Client: The target is Carrier domain-containing protein, from Myxococcota.

Target sequence: MSTETQSSIRDELLTYIKTELASPNSGDLEADTNLSGVVDSTAVMEVVVWIEGKYGFDVEIDDITPDNFGSVNTLVAYIEKHRKK

Starting antibody Fv, with each chain numbered sequentially: VH: EVKLEESGGGLVQAGGSMKLSCVASGFNFESYLMNWVRQSPEKGLEWVAEIDLWIDETATHYAESVKGRFSISRDDSRSTVYLQMNNLRAEDTGIYYCTRANLLLGGVMDYWGQGTSVTVSS VL: DIVLTQSPASLAVSPGQRATISCRPSESIISGGKNTLNWFQQKPGQPPKLLIYAATKRQSGVPARFTGSGSGTDFSLNIHPMEEDDIAMYFCQQSRSYQSTFGGGTKLEIK

Predicted structure:
Amino acid sequence: MSTETQSSIRDELLTYIKTELASPNSGDLEADTNLSGVVDSTAVMEVVVWIEGKYGFDVEIDDITPDNFGSVNTLVAYIEKHRKK
Amino acid sequence: EVKLEESGGGLVQAGGSMKLSCVASGFNFESYLMNWVRQSPEKGLEWVAEIDLWIDETATHYAESVKGRFSISRDDSRSTVYLQMNNLRAEDTGIYYCTRANLLLGGVMDYWGQGTSVTVSS
Amino acid sequence: DIVLTQSPASLAVSPGQRATISCRPSESIISGGKNTLNWFQQKPGQPPKLLIYAATKRQSGVPARFTGSGSGTDFSLNIHPMEEDDIAMYFCQQSRSYQSTFGGGTKLEIK
């Protein structure tokens, strides 16, 4: 059973958002960039599906907050807190 | 307990204006898209307006029949969504419901307020 | 606009029997891998109440006699066994995108 590090999770998630969800000119997107105005609610749903499929836990609607979803860094922390080990 | 409480309805003359409010409690308001839906005998249930959650806070959408006349807004600090209705017409008459839309349940409107009645007299 | 064609407009069913209500969207309503078709019950003087979401999933507190089925452009709500408490209007709704639309409704009565 393999375990991903926070750095590995961060890099994968940043790449996913950059390449699949954000606009083509989002090259300035960094792990601490505020995602408000960078992605929309459709993209949030796709991130949720990606997280649930990859890390094996269910995202709750009350977790869709700036504290958890506001940046790639907060998303990594949220994933680490909830993922099955 | 989840609550959505609409207010501000009543009787108004055609061409007039009215502002509806909906105060939410019992759930994390900022996590939900918010909508107004109206119901009349002639047209049934008709979606009116949507405002997105915090991540795209400027995203608002309107039914074609109200575009340019209605404006939806939200104040997450007060857990309140508003509908400003201008240049009202007889066909705007109906019961106006405030609803929350659950992004994770396919965008379903999983809770509705009791509604506020709007009557537009010609 | 996605038009939801709901049938029949009116239905009378004997207690204990099966009621079937159809909803046919004008185009596919799949979003994020899910059918965004929802069913609501509305009793007189009340707002719509969510019964079924994602075509097949029952909302908390909804009796097991309510079941949803279908995919893509052909959906059904089944009520079995029919009870007097189920007398109401029933609406389908699509929520694929912001521009949500509703079916015209089906009035369900006891035969």

Consultant: All structures and binding changes here are computed predictions, not measurements.

Client: The first round is heavy-chain L104P. Leu104, in CDR-H3, packs against the target's Met45, Val48, Val59, Glu60, Ile61 and Ile64. What happens?

Consultant: Predicted binding is much weaker, and the variant has no reliable placement on the target. Proline probably cannot reach into this largely hydrophobic patch as leucine does, and it may distort the loop. The starting design remains the incumbent.

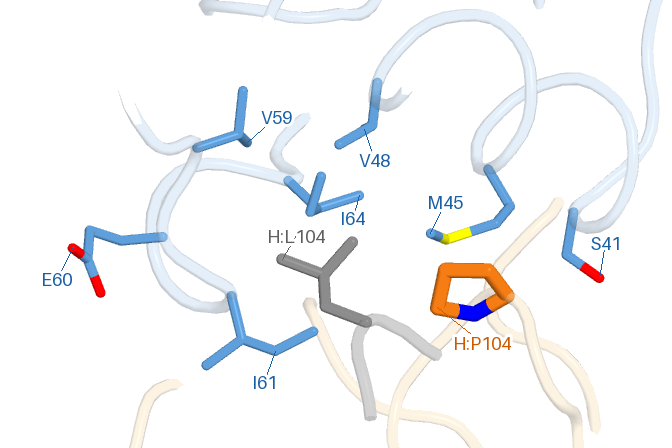
Heavy-chain L104P overlaid on the incumbent's pose near target Met45, Val48, Ile61 and Ile64, with the old side chain gray, the new one orange and target residues blue. Dashes in these pictures mark polar contacts in a single prediction; the text follows the consensus of the predictions, so the two can differ.

Client: What about heavy-chain N102M? Asn102 rests against the target's Ile61.

Consultant: It scores far below the incumbent, again without a trustworthy pose. Methionine might seem a natural partner for isoleucine, so that contact doesn't explain the loss. The short, polar asparagine may help shape CDR-H3.

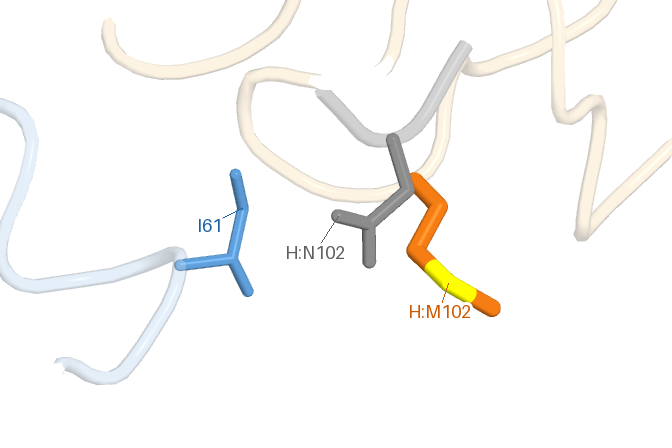
Heavy-chain N102M overlaid on the incumbent's pose beside target Ile61.

Client: Heavy-chain Tyr32, in CDR-H1, also lies against target Ile61. How does Y32F fare?

Consultant: The two are about level, so tyrosine stays. Phenylalanine keeps the Ile61 contact, which suggests the hydroxyl adds little.

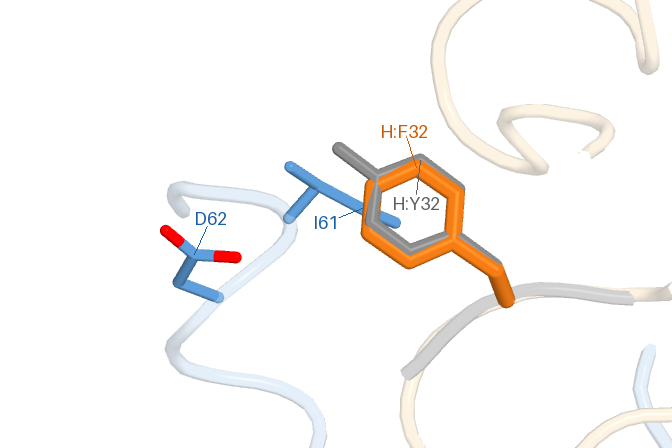
Heavy-chain Y32F with target Ile61 and Asp62.

Client: Next is heavy-chain L103I/L105K. Leu103 touches the target's Ser41, Val44 and Met45, while Leu105 has no lasting contact.

Consultant: The pair is predicted to stabilize the complex and becomes the incumbent. Ile103 leaves those partners for target Ile64, Lys105 makes no consistent contact, and heavy-chain Ile55 picks up target Ser41. The branched isoleucine may seat the loop better, or lysine may suit an exposed position, but neither change can be credited alone.

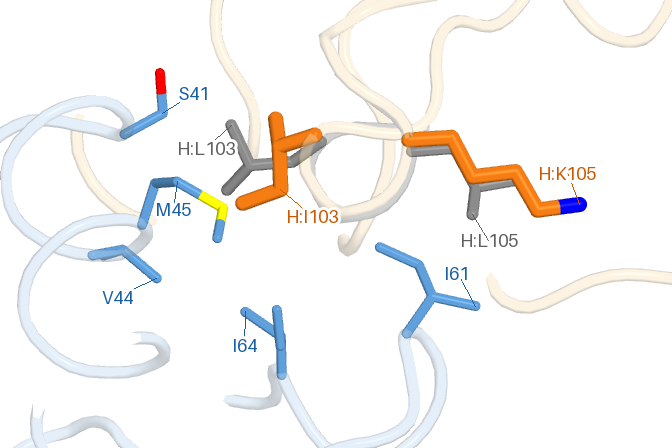
Heavy-chain L103I/L105K with target Ser41, Val44, Met45, Ile61 and Ile64.

Client: And heavy-chain Y32P, replacing the ring that leans on target Ile61?

Consultant: It falls far below the incumbent. Pro32 has no stable hold on the target, and heavy-chain Trp54 loses its hydrogen bond to the target's Ile64 backbone. Heavy-chain Leu33 and Ile103 gain some packing, but proline probably disturbs the loop as well as removing the aromatic contact.

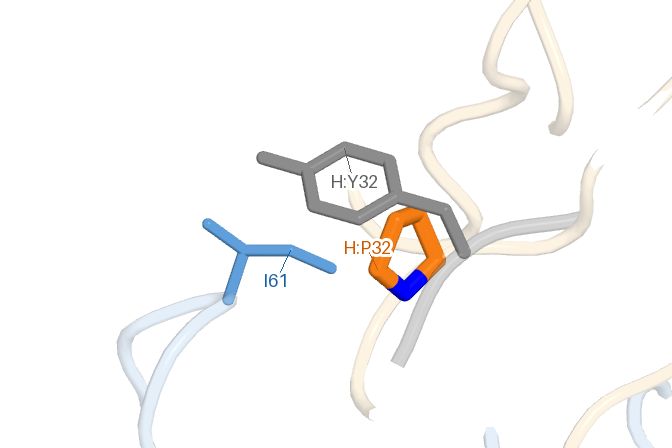
Heavy-chain Y32P beside target Ile61.

Client: Light-chain Tyr98, in CDR-L3, has no regular partner on the target. What does Y98F do?

Consultant: Predicted binding hardly moves, and the incumbent stands. Phe98 only grazes the target's Ser41 and Thr42, probably too lightly to matter.

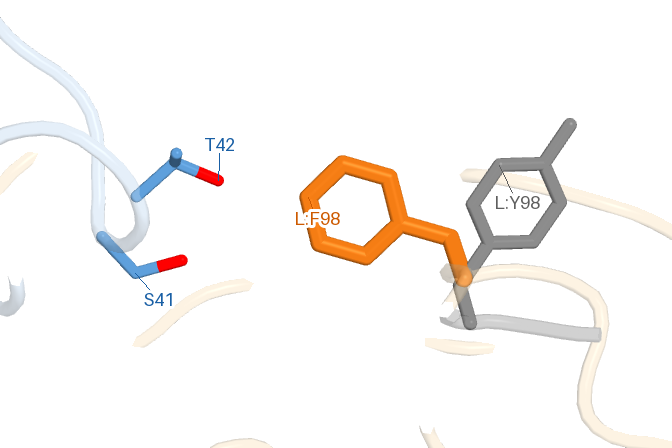
Light-chain Y98F near target Ser41 and Thr42.

Client: Now heavy-chain W54V. Trp54, in CDR-H2, contacts the target's Ser36, Ile64, Thr65, Pro66, Phe69 and Gly70, and hydrogen-bonds to the Ile64 backbone.

Consultant: The change is predicted to destabilize the complex greatly. Valine merely brushes target Ser36, and neighboring heavy-chain Ile55 loses its backbone hydrogen bond to target Gly37 and its packing on Val39 and Ser41. Being hydrophobic is apparently not enough: valine lacks both the broad ring and its hydrogen-bond donor.

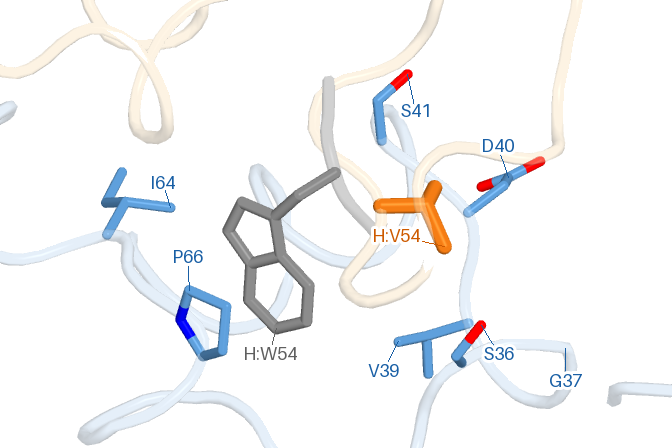
Heavy-chain W54V with target Ser36, Gly37, Val39, Ile64 and Pro66.

Client: How about heavy-chain N28W? In the incumbent, Asn28 just skims the target's Asp62 and Thr65.

Consultant: It scores about the same and is not kept. Trp28 settles against target Thr65, but extra bulk at this apparent edge of the interface seems to buy little.

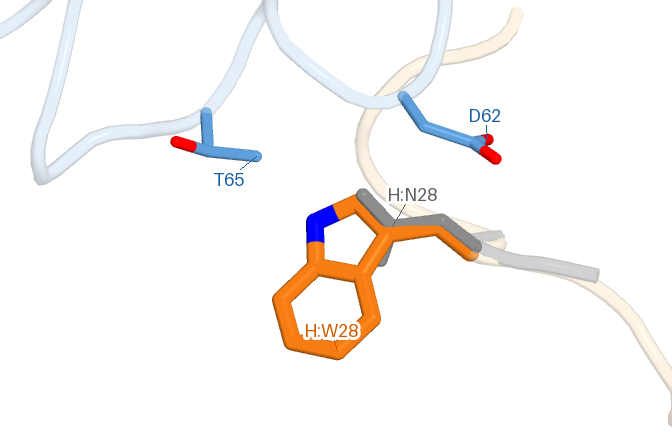
Heavy-chain N28W with target Asp62 and Thr65.

Client: Light-chain R58L/S95N alters residues in CDR-L2 and CDR-L3, neither in sustained contact with the target.

Consultant: Predicted binding is essentially unchanged, so the incumbent stays. Leu58 and Asn95 don't engage the target either, which fits an interface built by the heavy chain.

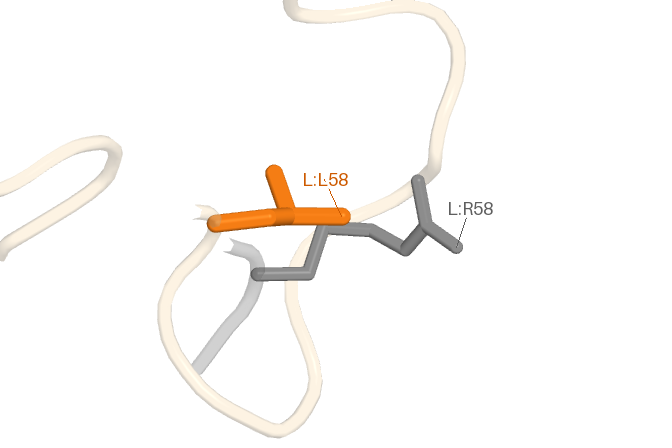
Light-chain R58L, with no target residue close enough to draw.

Client: What if heavy-chain Tyr32, the partner of target Ile61, takes the change Y32S?

Consultant: Predicted binding is weaker, though the drop is smaller than with proline. Ser32 no longer holds Ile61, and a new backbone hydrogen bond from heavy-chain Asn28 to target Asp62 doesn't make up for it. Taken with phenylalanine and proline, this suggests the aromatic ring is what counts.

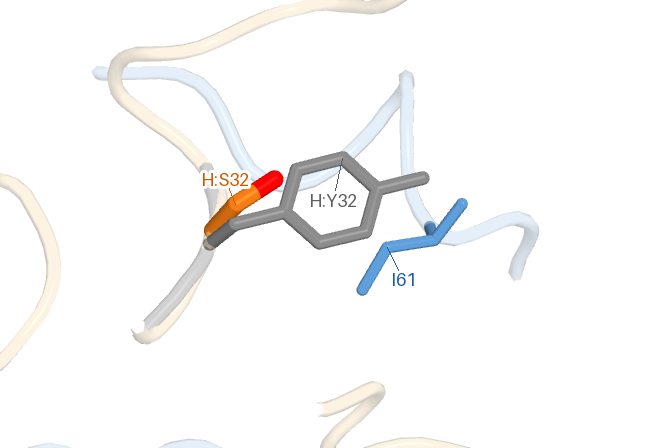
Heavy-chain Y32S beside target Ile61.

Client: Then heavy-chain W54D, at the tryptophan that spans target Ser36, Ile64, Thr65, Pro66, Phe69 and Gly70 and bonds to the Ile64 backbone?

Consultant: That scores far below the incumbent. Asp54 finds no lasting partner. Heavy-chain Ile55 shifts toward target Pro66, giving up Leu35, Val39 and the Gly37 hydrogen bond. As with valine, losing the large ring seems to unseat the neighbor too, and a carboxylate is a poor match for this mostly nonpolar surface.

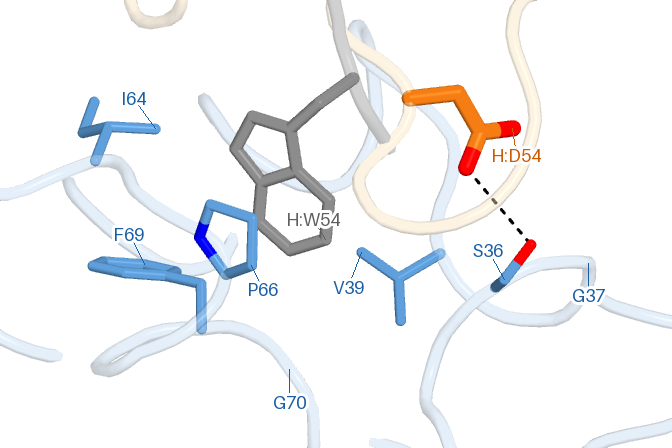
Heavy-chain W54D with target Ser36, Gly37, Val39, Ile64, Pro66, Phe69 and Gly70.

Client: Consider heavy-chain L33Y/I55L. Leu33 lightly touches target Ser41. Ile55 packs against the target's Leu35, Val39, Asp40, Ser41 and Val44, with a backbone hydrogen bond to Gly37.

Consultant: Together they are predicted to destabilize the complex. Tyr33 gains hydrogen bonds to target Ser41. Leu55 keeps Leu35 and Gly37 and bonds to Ser36, but loses the other packing. Heavy-chain Trp54 also loses its bond to target Ile64, and heavy-chain Ile103 moves from Ile64 to Val44. The new hydrogen bonds apparently don't repay the disrupted fit, though either change could be responsible.

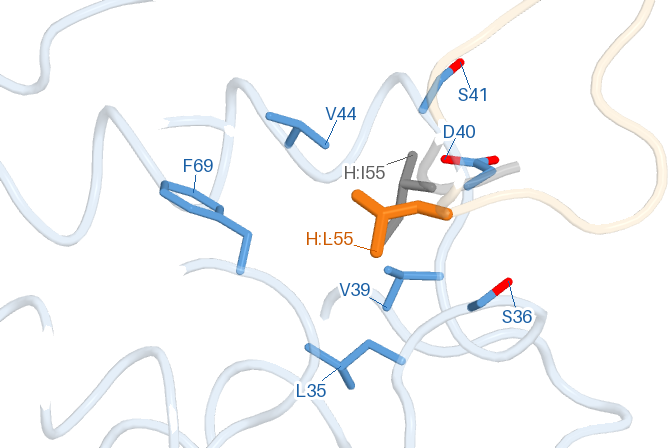
Heavy-chain I55L with target Leu35, Ser36, Val39, Asp40, Ser41 and Val44.

Client: And heavy-chain L33T alone, where leucine has that faint contact with target Ser41?

Consultant: It ties with the incumbent, which stays. Thr33 has no persistent contact, so leucine's touch probably contributes little.

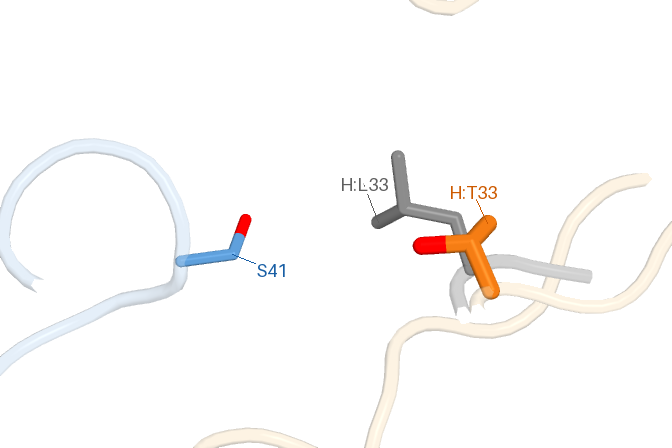
Heavy-chain L33T near target Ser41.

Client: Heavy-chain Ser31 hydrogen-bonds to the target's Ile64 backbone. What comes of S31V?

Consultant: Predicted binding is stronger, and this becomes the incumbent, with Ile103 and Lys105 carried along. Val31 trades the hydrogen bond for packing against target Ile61 and Thr65. A small branched side chain may cover these partly nonpolar neighbors better. The gain comes despite heavy-chain Asp52 now sitting near the like-charged target Asp40.

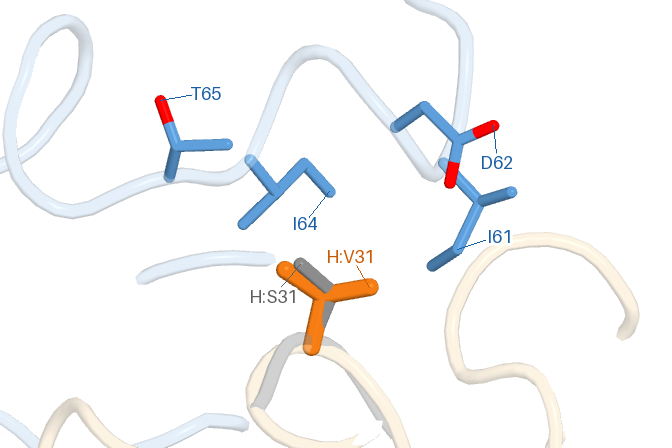
Heavy-chain S31V with target Ile61, Asp62, Ile64 and Thr65.

Client: Next, heavy-chain G107F, at a CDR-H3 glycine with no settled target contact.

Consultant: There is no clear difference in predicted binding, so glycine stays. Phe107 reaches the target's Ser41 and Met45, while heavy-chain Ile55 loses Ser41 and heavy-chain Asp56 loses its packing on target Asp40. The gains and losses may cancel.

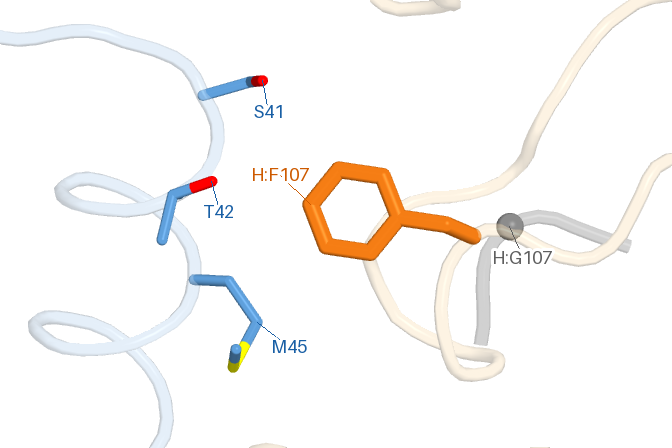
Heavy-chain G107F with target Ser41, Thr42 and Met45.

Client: What about heavy-chain N28V/V31S? Asn28 grazes target Asp62 and Thr65, and Val31 sits against target Ile61 and Thr65.

Consultant: The pair scores level with the incumbent and is not adopted. Val28 contacts target Asp62, while Ser31 packs against target Ile61 and Ile64 and bonds to their backbones. Heavy-chain Asp52 draws away from target Asp40 and Ser41. Since serine alone scores below valine at 31, Val28 may be compensating, but it isn't tested by itself.

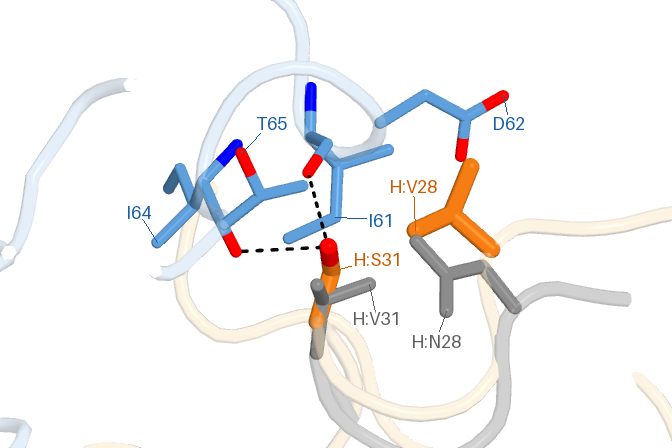
Heavy-chain V31S/N28V with target Ile61, Asp62, Ile64 and Thr65.

Client: Now heavy-chain L53M with light-chain Q99P. Leu53 lies against target Ser41, and Gln99 has no steady partner there.

Consultant: Predicted binding stays about where it is, and the incumbent holds. Met53 keeps Ser41 and extends to target Ile64, while Pro99 remains uninvolved. The longer side chain seems to fit, without any evident benefit in this pairing.

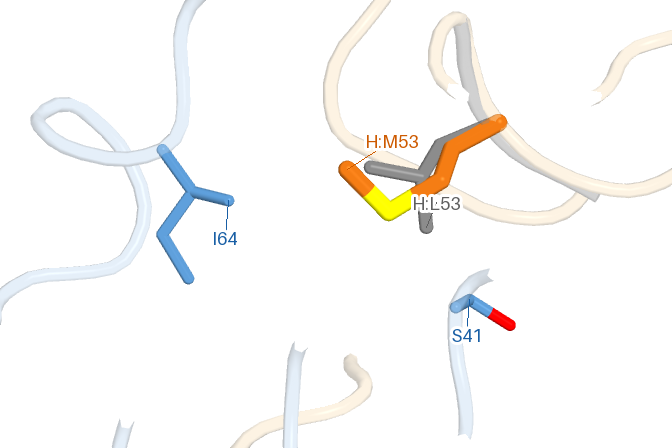
Heavy-chain L53M with target Ser41 and Ile64.

Client: Which design comes out best overall?

Consultant: The one with heavy-chain S31V/L103I/L105K. It scores far above the starting design, and its interface is predicted with confidence.

Final sequence: VH: EVKLEESGGGLVQAGGSMKLSCVASGFNFEVYLMNWVRQSPEKGLEWVAEIDLWIDETATHYAESVKGRFSISRDDSRSTVYLQMNNLRAEDTGIYYCTRANILKGGVMDYWGQGTSVTVSS VL: DIVLTQSPASLAVSPGQRATISCRPSESIISGGKNTLNWFQQKPGQPPKLLIYAATKRQSGVPARFTGSGSGTDFSLNIHPMEEDDIAMYFCQQSRSYQSTFGGGTKLEIK

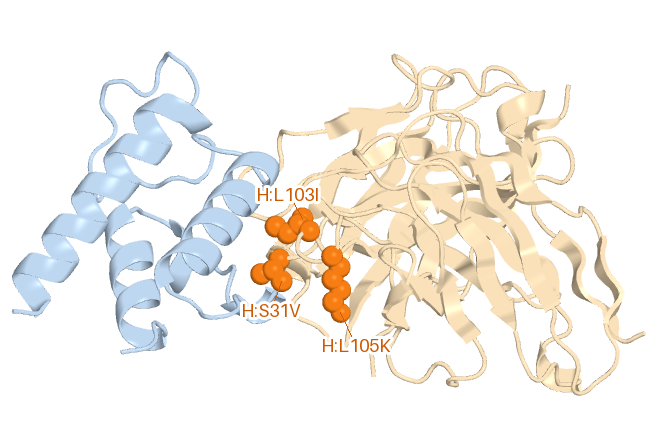
The final complex, with the target pale blue, the binder pale orange and side chains that differ from the start as orange spheres.

Client: So what does this target want from a binder?

Consultant: The predictions favor closely fitted hydrophobic side chains on the heavy-chain loops, supported by hydrogen bonds to the target's backbone. Heavy-chain Trp54 supplies a broad ring over target Thr65, Pro66, Phe69 and Gly70 and a bond to Ile64. Beside it, heavy-chain Ile55 covers target Leu35, Val39 and Val44 and pairs with the Gly37 backbone. Heavy-chain Leu104 fills the patch around target Met45, Val48, Ile61 and Ile64.

Around target Ile61, they favor an aromatic ring at heavy-chain 32, a small branched side chain such as valine at 31, and asparagine over methionine at 102. Heavy-chain Ile103 and Lys105 are favored as a pair.

They argue against proline at heavy-chain 32 or 104, serine at 32, small or acidic replacements for Trp54, and the L33Y/I55L combination. Extra contacts at heavy-chain 28 and 107 bring no clear predicted gain, nor do the light-chain changes tried. What seems to matter most is keeping the central packing intact.